Researcher: The target is the ASCH domain-containing protein from Alteromonadales.
Target sequence: MKLYRGVSEQVPDGIQDNPYIVLPRQPRNSDQNVHEVADEWFAQDFKIRARSQTIFCSTDIEQAKEYSGDYGYLLEITIPDGKACTLIFSEEVNDFLEIEIDISDTKDEQQITNWLQSKAYQSVHKPDDLPKGFEGEVMLYCEQYEVRNI
Starting binder: MSEEEELEAKLESYRQQLRRILKRLREAKERRGRRSRRRRRREKEEFLDELEEVFEEYKEALKGNPKAYTILIRLYRALKRLINGVFDNDN

Folding the sequences together gives this model.
Amino acid sequence: MKLYRGVSEQVPDGIQDNPYIVLPRQPRNSDQNVHEVADEWFAQDFKIRARSQTIFCSTDIEQAKEYSGDYGYLLEITIPDGKACTLIFSEEVNDFLEIEIDISDTKDEQQITNWLQSKAYQSVHKPDDLPKGFEGEVMLYCEQYEVRNI
Amino acid sequence: MSEEEELEAKLESYRQQLRRILKRLREAKERRGRRSRRRRRREKEEFLDELEEVFEEYKEALKGNPKAYTILIRLYRALKRLINGVFDNDN
Repeated sequence: MKLYRGVSEQVPDGIQDNPYIVLPRQPRNSDQNVHEVADEWFAQDFKIRARSQTIFCSTDIEQAKEYSGDYGYLLEITIPDGKACTLIFSEEVNDFLEIEIDISDTKDEQQITNWLQSKAYQSVHKPDDLPKGFEGEVMLYCEQYEVRNI
Repeated sequence: MSEEEELEAKLESYRQQLRRILKRLREAKERRGRRSRRRRRREKEEFLDELEEVFEEYKEALKGNPKAYTILIRLYRALKRLINGVFDNDN
């Protein structure tokens, strides 16, 4: 299973460090409260702060292209041999922003956690272990990943 | 009100419109018993048409801001996939 990521700034081919391990991401496009509640929920259930410390990827190349914009870049993401990773995903969620229209109040922690629970999030430890034919967002937890511009 | 505050308010208005469509979609899904292929196609077209109208209403106001435009597109696509899923491959 291939992983893609759209970016607005050039990333060189080769090994990249996950910058969010040291400096967790803050949301720019998503609701801050949803971000914080979901990040903690993933930390409790998966032991990974999936919203703040992962690389957001997609198995759908068209979805990844949307993130790059008109002048951005499209990356293929792989895990270097011998490096561990965890991939968190839901077969019922294509784009995490769906929560903002699925729940009626983004300030209601109960609605957020109920939504997360209802989506049956899963984790695997290799891209090839992702469900066959899965198309959607994948939250990649790793120390390093490899980039190939396409 | 600043331009940024106006854009944020427009985005929230867009989300509210999409929430109304989604609520009606869930109600339609819940009430769906046996429906002919022709009826399902008609209902799907009605939801898609409404989604397109809402999208076009907000597109011009939001496309000047890359962050807002990205959110507009992502939510449109997400709801379009949900509509298709309700009517195309009912499982």
Every structure and every binding effect we discuss here is computed, not measured.

Researcher: Take L22K+T70E+I71L first. Position 22 is on the binder's helix 1, and 70 and 71 are on helix 3. What happens?

Modeller: This mutant is far superior by the score, so all three mutations enter the working design. Leu22 only rests against the target's Ile101. Lys22 keeps that contact and adds salt bridges to the target's Glu98 and Asp102. Thr70 has no lasting partner, whereas Glu70 pairs with Arg28 and hydrogen-bonds to Asn29. Residue 71 moves from Asn29 to Leu97 as the pose shifts. Binder Arg26 loses its salt bridge to Asp102, yet the likely gain is opposite charges meeting at two places. The trio isn't separated, so no single mutation gets the credit.

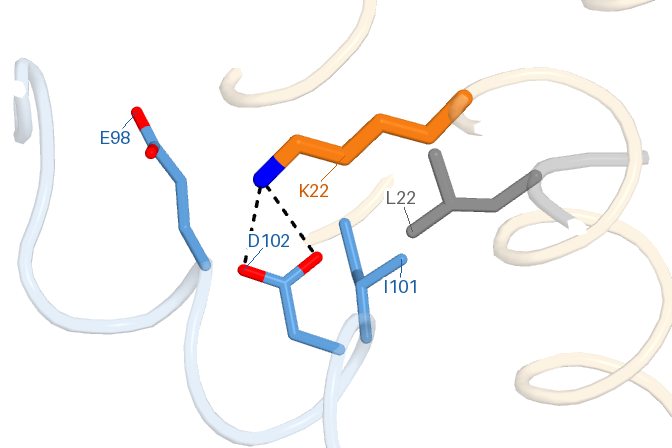
L22K beside target residues Glu98, Ile101 and Asp102, with the old side chain gray, the new one orange and the target blue. Throughout, dashed lines are the polar contacts of just the one model drawn; the text goes by what most predictions agree on, which may be fewer bonds.

Researcher: Now K67R+E70R+L71F, all on helix 3. Lys67 only grazes the target's Arg28 and Asn29.

Modeller: Predicted affinity falls sharply, and the working design stays. The model no longer places the complex with confidence, so there are no new contacts to read. What is at stake is Glu70's salt bridge to Arg28 and Leu71's contact with Leu97. E70R sets positive charge against positive charge, a plausible cause, though the other two mutations may contribute.

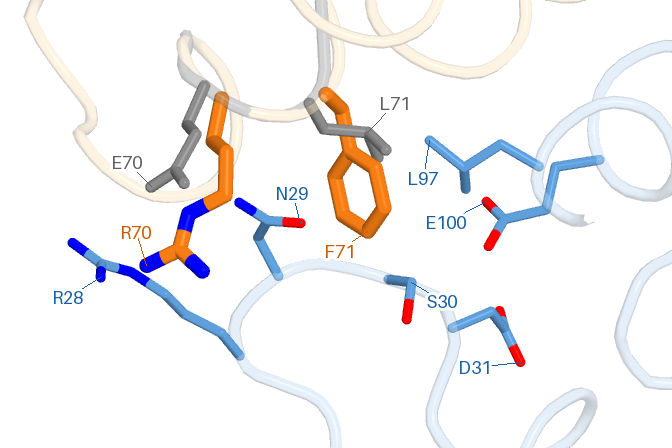
E70R and L71F laid onto the earlier design's pose, near target residues Arg28, Asn29, Leu97 and Glu100.

Researcher: What about R19H+R74Q+R81I? Arg19 is on helix 1, the other two on helix 3.

Modeller: The mutant strongly underperforms in silico and is dropped. In the working design, Arg19's side chain hydrogen-bonds to the backbone of Ile101 and Ile103 and lies against Asp102 and Ser104. Arg74 touches Leu97. Arg81 forms salt bridges with Glu66 and Asp95 and a hydrogen bond with Asn94. Isoleucine can do none of that polar work, which probably hurts, but the new pose is too uncertain to show which loss matters most.

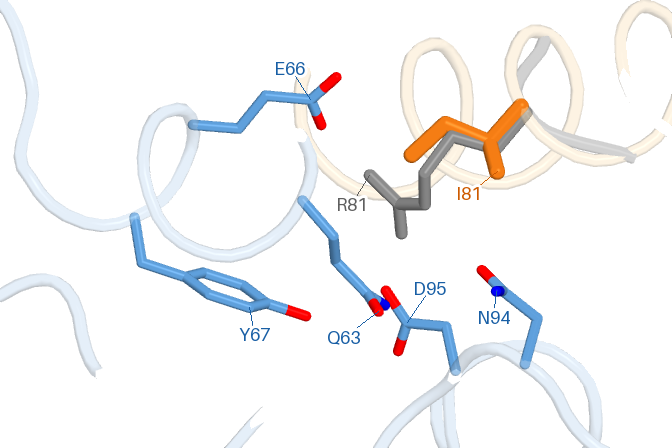
R81I laid onto the earlier design's pose, near target residues Gln63, Glu66, Asn94 and Asp95.

Researcher: And R19S+R74Y+A78R? Ala78 is on helix 3, against the target's Asp95.

Modeller: It is much inferior by the score, so nothing carries over. Serine is too short to replace Arg19's reach to the Ile101 and Ile103 backbone. A78R would put a long side chain where a tiny one fits, so crowding is possible even with acidic Asp95 nearby. No trustworthy pose emerges to divide the blame.

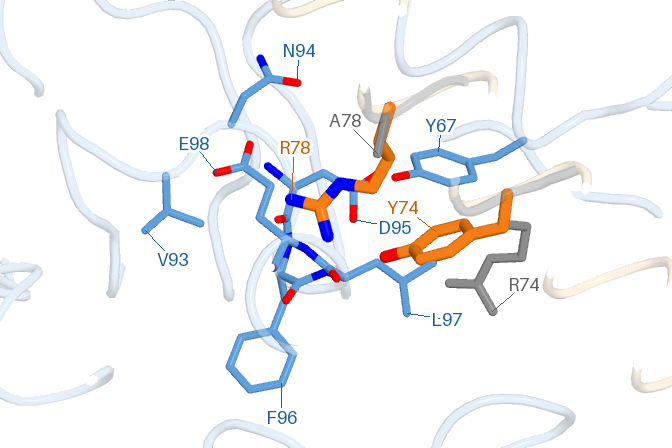
R74Y and A78R laid onto the earlier design's pose, near target residues Asn94, Asp95, Leu97 and Glu98.

Researcher: Next, L18T+L71M+L75E. Leu18 is on helix 1 and touches Ile101; the other two are on helix 3.

Modeller: Predicted affinity decreases by a wide margin, and the working design is unchanged. Leu75 sits against Leu97 and Ile101, a greasy spot where a charged glutamate is likely to be costly. L18T also trims the oily surface facing Ile101. The prediction loses its confident pose, so their shares can't be told apart.

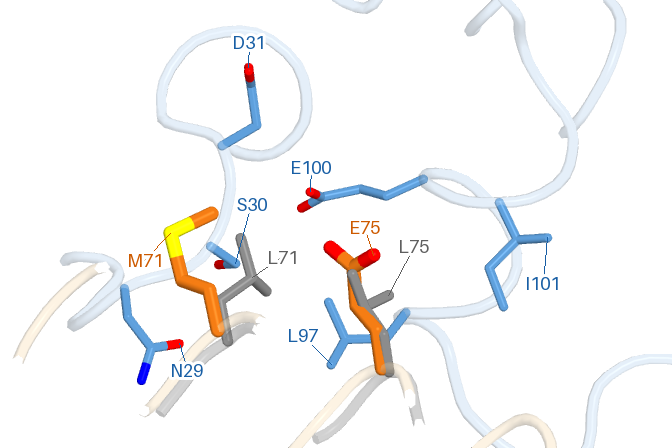
L71M and L75E laid onto the earlier design's pose, near target residues Leu97, Glu100 and Ile101.

Researcher: How does R19Y+R77N+A78G do? Arg77, on helix 3, has only a marginal contact with Glu66.

Modeller: This one is far inferior by the score, and it is set aside. Tyrosine is large but uncharged, so it gives up arginine's positive charge beside Asp102. A78G removes the small contact with Asp95, and glycine also tends to loosen a helix. With no reliable pose, these remain candidate causes.

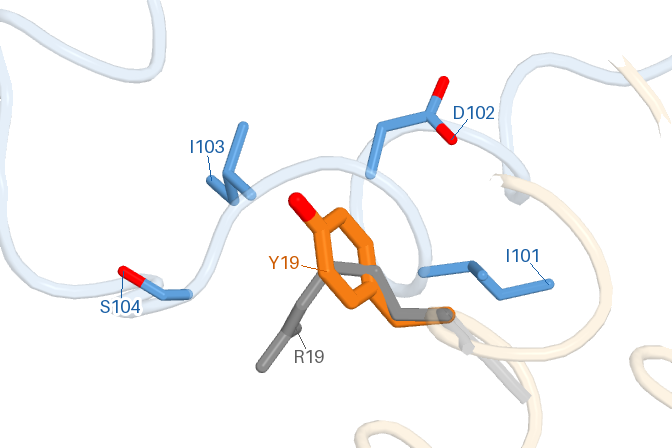
R19Y near target residues Ile101, Asp102, Ile103 and Ser104.

Researcher: Then R15S+R77L+R81M. Arg15 is on helix 1, next to the target's Glu100.

Modeller: Predicted affinity drops steeply, so the working design holds. All three mutations remove positive charge from a binder face that meets Glu100, Glu66 and Asp95. Methionine at 81 cannot keep the salt bridges, a likely part of the problem. Again the docking is too uncertain to supply replacement contacts.

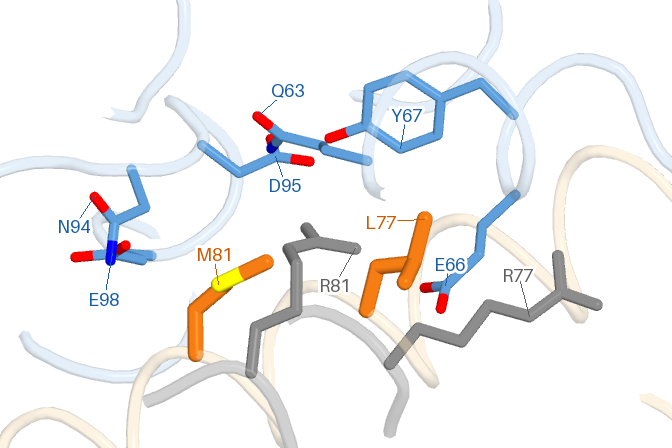
R81M and R77L near target residues Gln63, Glu66, Asn94 and Asp95.

Researcher: K67D+R81Y+L82Y keeps to helix 3. Leu82 normally leans on Glu98.

Modeller: The mutant underperforms in silico, plainly but less drastically, and is not adopted. Here the pose is readable. Tyr81 still touches Gln63 and Glu66 but has lost the salt bridges and the bond to Asn94. Tyr82 makes only glancing contact with Asn94 and Glu98. Asp67 gains Asn29, and Arg26 regains a salt bridge to Asp102, but these gains don't compensate. Losing the charge at 81 is a reasonable suspect.

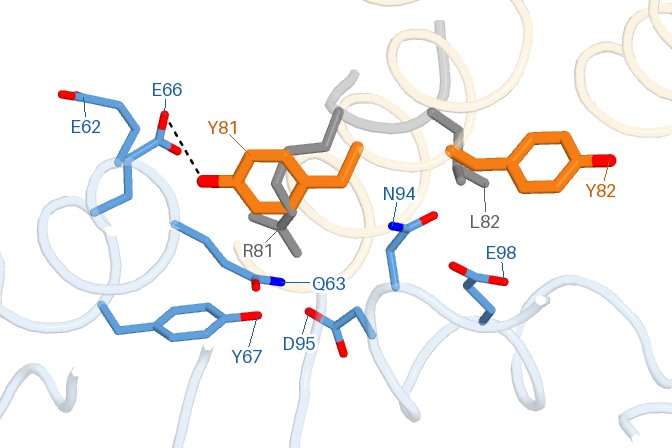
R81Y and L82Y near target residues Gln63, Glu66, Asn94, Asp95 and Glu98.

Researcher: E12N+E70D+Y76F looks gentler. Glu12, on helix 1, just reaches Ser104, and Tyr76, on helix 3, has no lasting contact.

Modeller: By the score it is inferior, and the working design stays. Asp70 keeps its hydrogen bond to Asn29 but loses the salt bridge to Arg28. Asn12 lets go of Ser104, and Phe76 remains without a partner. Aspartate carries the same charge on a shorter side chain, so reduced reach may explain the lost pairing.

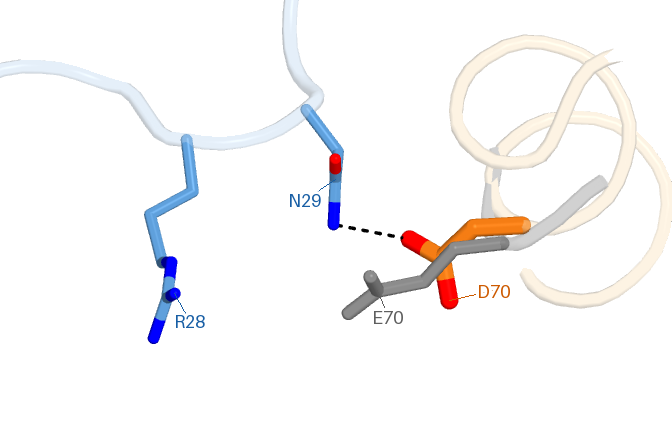
E70D near target residues Arg28 and Asn29.

Researcher: What does R19V+L71H+L75W do, with one change on helix 1 and two on helix 3?

Modeller: Predicted affinity falls heavily, and none of it is kept. Val19 touches only Ile101, without arginine's backbone hydrogen bonds. His71 swaps Leu97 for a faint brush with Glu100. Trp75 keeps Ile101 and hydrogen-bonds to Glu100, but loses Leu97. The pose shifts, costing Glu70 its Arg28 salt bridge, while Arg15 picks up Ile101 and Ser104. Tryptophan's bulk may drive the shift, though this trio cannot prove it.

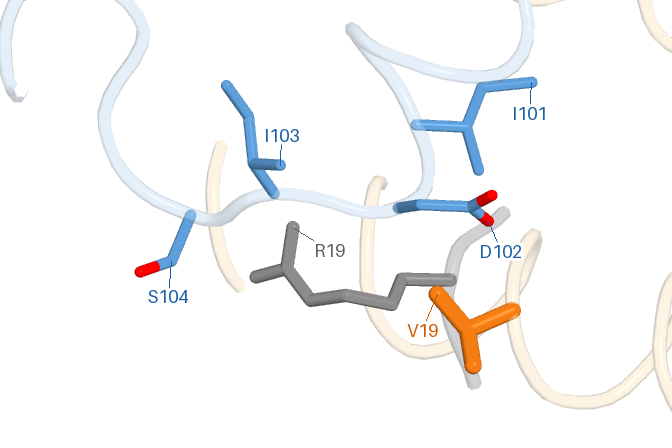
R19V near target residues Ile101, Asp102, Ile103 and Ser104.

Researcher: Consider E70D+R74E+R77N, all on helix 3.

Modeller: It is much inferior by the score, so the working design persists. This time Asp70 does keep the Arg28 salt bridge. Glu74 joins it there, bonds to Asn29 and still touches Leu97, and Asn77 rests on Glu66. Leu71 loses Leu97. Those contacts look respectable and don't account for so large a drop. One possibility is the loss of two positive charges facing an acidic surface.

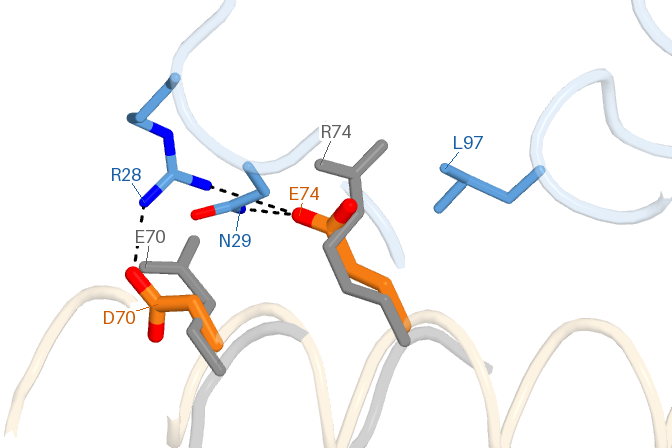
E70D and R74E near target residues Arg28, Asn29 and Leu97.

Researcher: And E12I+R74P+L75P, which puts two prolines side by side in helix 3?

Modeller: The mutant underperforms in silico by a large margin and goes no further. Arg74 and Leu75 both touch Leu97, and Leu75 also covers Ile101. Proline disrupts helices, so the pair probably damages the binder's own shape as well as those contacts. No dependable pose is returned.

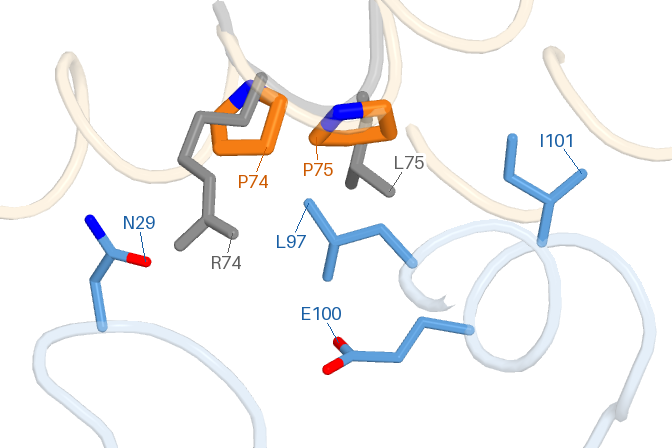
R74P and L75P laid onto the earlier design's pose, near target residues Asn29, Leu97, Glu100 and Ile101.

Researcher: E12L+E70Y+R77W brings in larger, less polar side chains. What changes?

Modeller: Predicted affinity decreases, and the working design remains. Tyr70 still lies on Asn29 but has no charge to offer Arg28. Trp77 makes fuller contact with Glu66, Arg74 gains a salt bridge to Asp95, and Leu12 still only skims Ser104. Leu71 loses Leu97. The missing charge pair at 70 is the simplest inference, not an isolated effect.

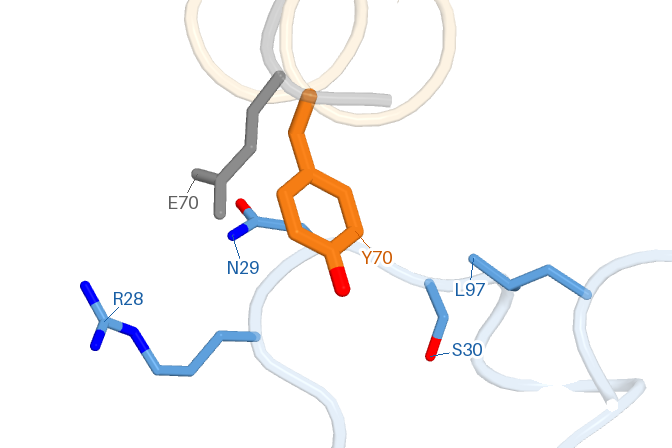
E70Y near target residues Arg28, Asn29 and Leu97.

Researcher: K22H+K67Y+R74K revisits position 22 on helix 1, with two changes on helix 3.

Modeller: Predicted affinity falls by a large amount, so Lys22 stays. His22 keeps a hydrogen bond to Asp102 but loses both salt bridges and the contact with Ile101. Tyr67 and Lys74 gain Asn29, with Lys74 still on Leu97. Histidine is shorter than lysine and often neutral, which may suit this acidic spot less well.

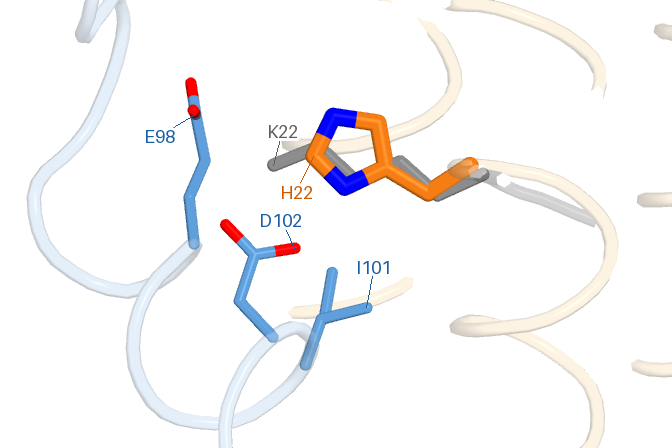
K22H near target residues Glu98, Ile101 and Asp102.

Researcher: How about L18F+K67R+L82F, one on helix 1 and two on helix 3?

Modeller: This is far inferior by the score, and nothing is carried forward. Leu18 touches Ile101 and Leu82 touches Glu98. Phenylalanine stays hydrophobic at both, so lost greasiness isn't the answer; its larger ring may simply fit poorly. K67R preserves charge. The pose is not reliable enough to decide.

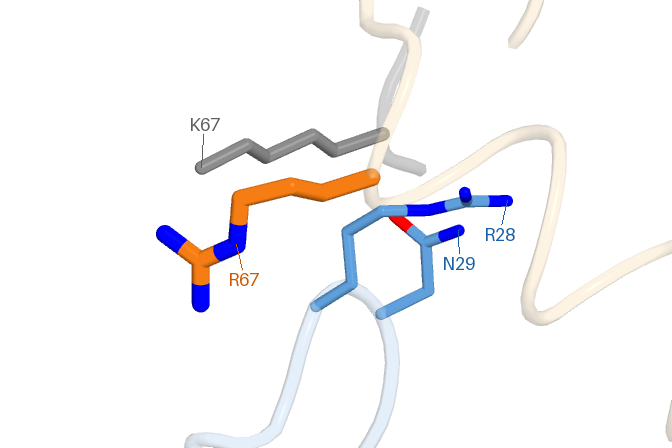
K67R near target residues Arg28 and Asn29.

Researcher: R74A+A78V+D90S changes two helix 3 positions and one in the loop at the binder's end.

Modeller: The mutant outperforms the working design in silico, and all three mutations are carried forward. Ala74 retains just a slight touch on Asn29 and Leu97, while Val78 keeps Asp95. Residue 90 meets nothing before or after. Lys22 gains contact with Glu98 and Leu82 with Asn94, but Glu70 loses its bond to Asn29 and Leu71 loses Leu97. This mixed ledger doesn't clearly explain the improvement.

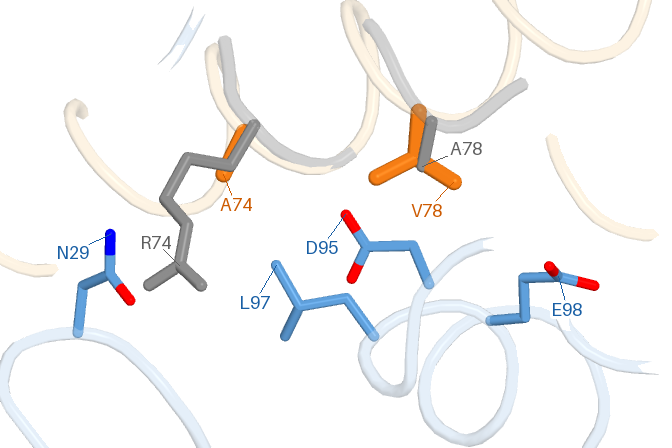
A78V and R74A near target residues Asn29, Asp95, Leu97 and Glu98.

Researcher: K23N+G33S+N84R falls on helix 1, a loop and helix 3. Does it matter?

Modeller: Predicted affinity is essentially unchanged, so the working design stays as it is. None of the three positions touches the target, before or after, which fits the flat result.

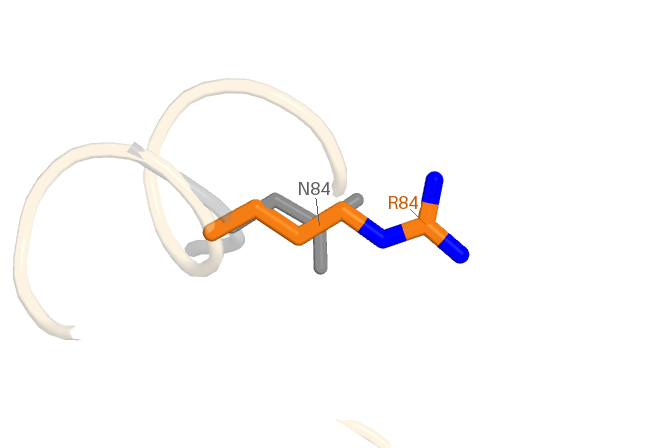
N84R, with no target residue close enough to be drawn.

Researcher: And R39E+N65D+R77K, on helix 2, a loop and helix 3?

Modeller: It scores level with the working design and isn't adopted. Positions 39 and 65 lie away from the target. Lys77 keeps arginine's positive charge and its light touch on Glu66, so little changes at the interface.

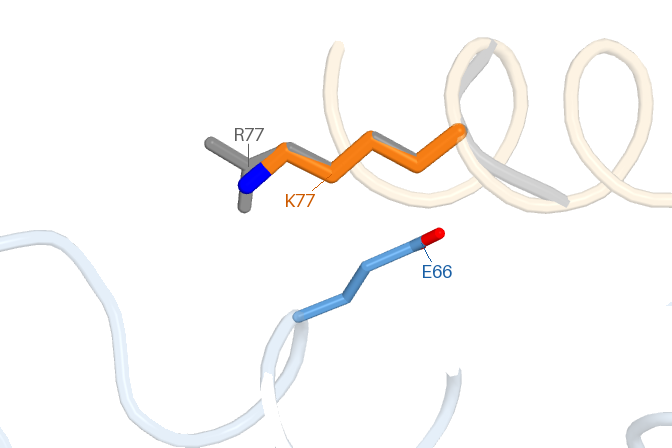
R77K near target residue Glu66.

Researcher: Which design stands at the end?

Modeller: The one carrying L22K+T70E+I71L+R74A+A78V+D90S, which is far superior to the start by the score.
Best design: MSEEEELEAKLESYRQQLRRIKKRLREAKERRGRRSRRRRRREKEEFLDELEEVFEEYKEALKGNPKAYELLIALYRVLKRLINGVFDNSN

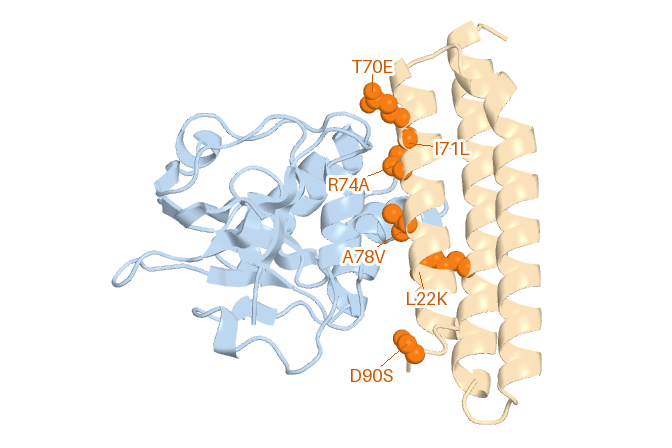
The whole complex, with the target pale blue, the binder pale orange and the side chains that differ from the start as orange spheres.

Researcher: So what does this target want from a binder?

Modeller: The predictions favor a hydrophobic center with charged partners around it. Leu18 and Leu75 cover the target's Ile101; polar, bulkier or helix-breaking replacements there all appear in inferior mutants. Around them, the target's acids call for long, positive side chains: Lys22 for Glu98 and Asp102, Arg81 for Glu66 and Asp95. Arg19 matters for its reach to the Ile101 and Ile103 backbone, and His, Ser, Tyr and Val all accompany large losses. At 70 the need reverses: glutamate suits the target's Arg28, while Arg, Asp and Tyr come with lower scores.

Position 78 seems to prefer something small and hydrophobic, with valine in the best design and Gly and Arg in poor mutants. Alanine is acceptable at 74, so a long side chain isn't required there. Avoid prolines in helix 3, and avoid stripping positive charge from the face that meets the acids. Since mutations always came in threes, these are preferences, not isolated effects.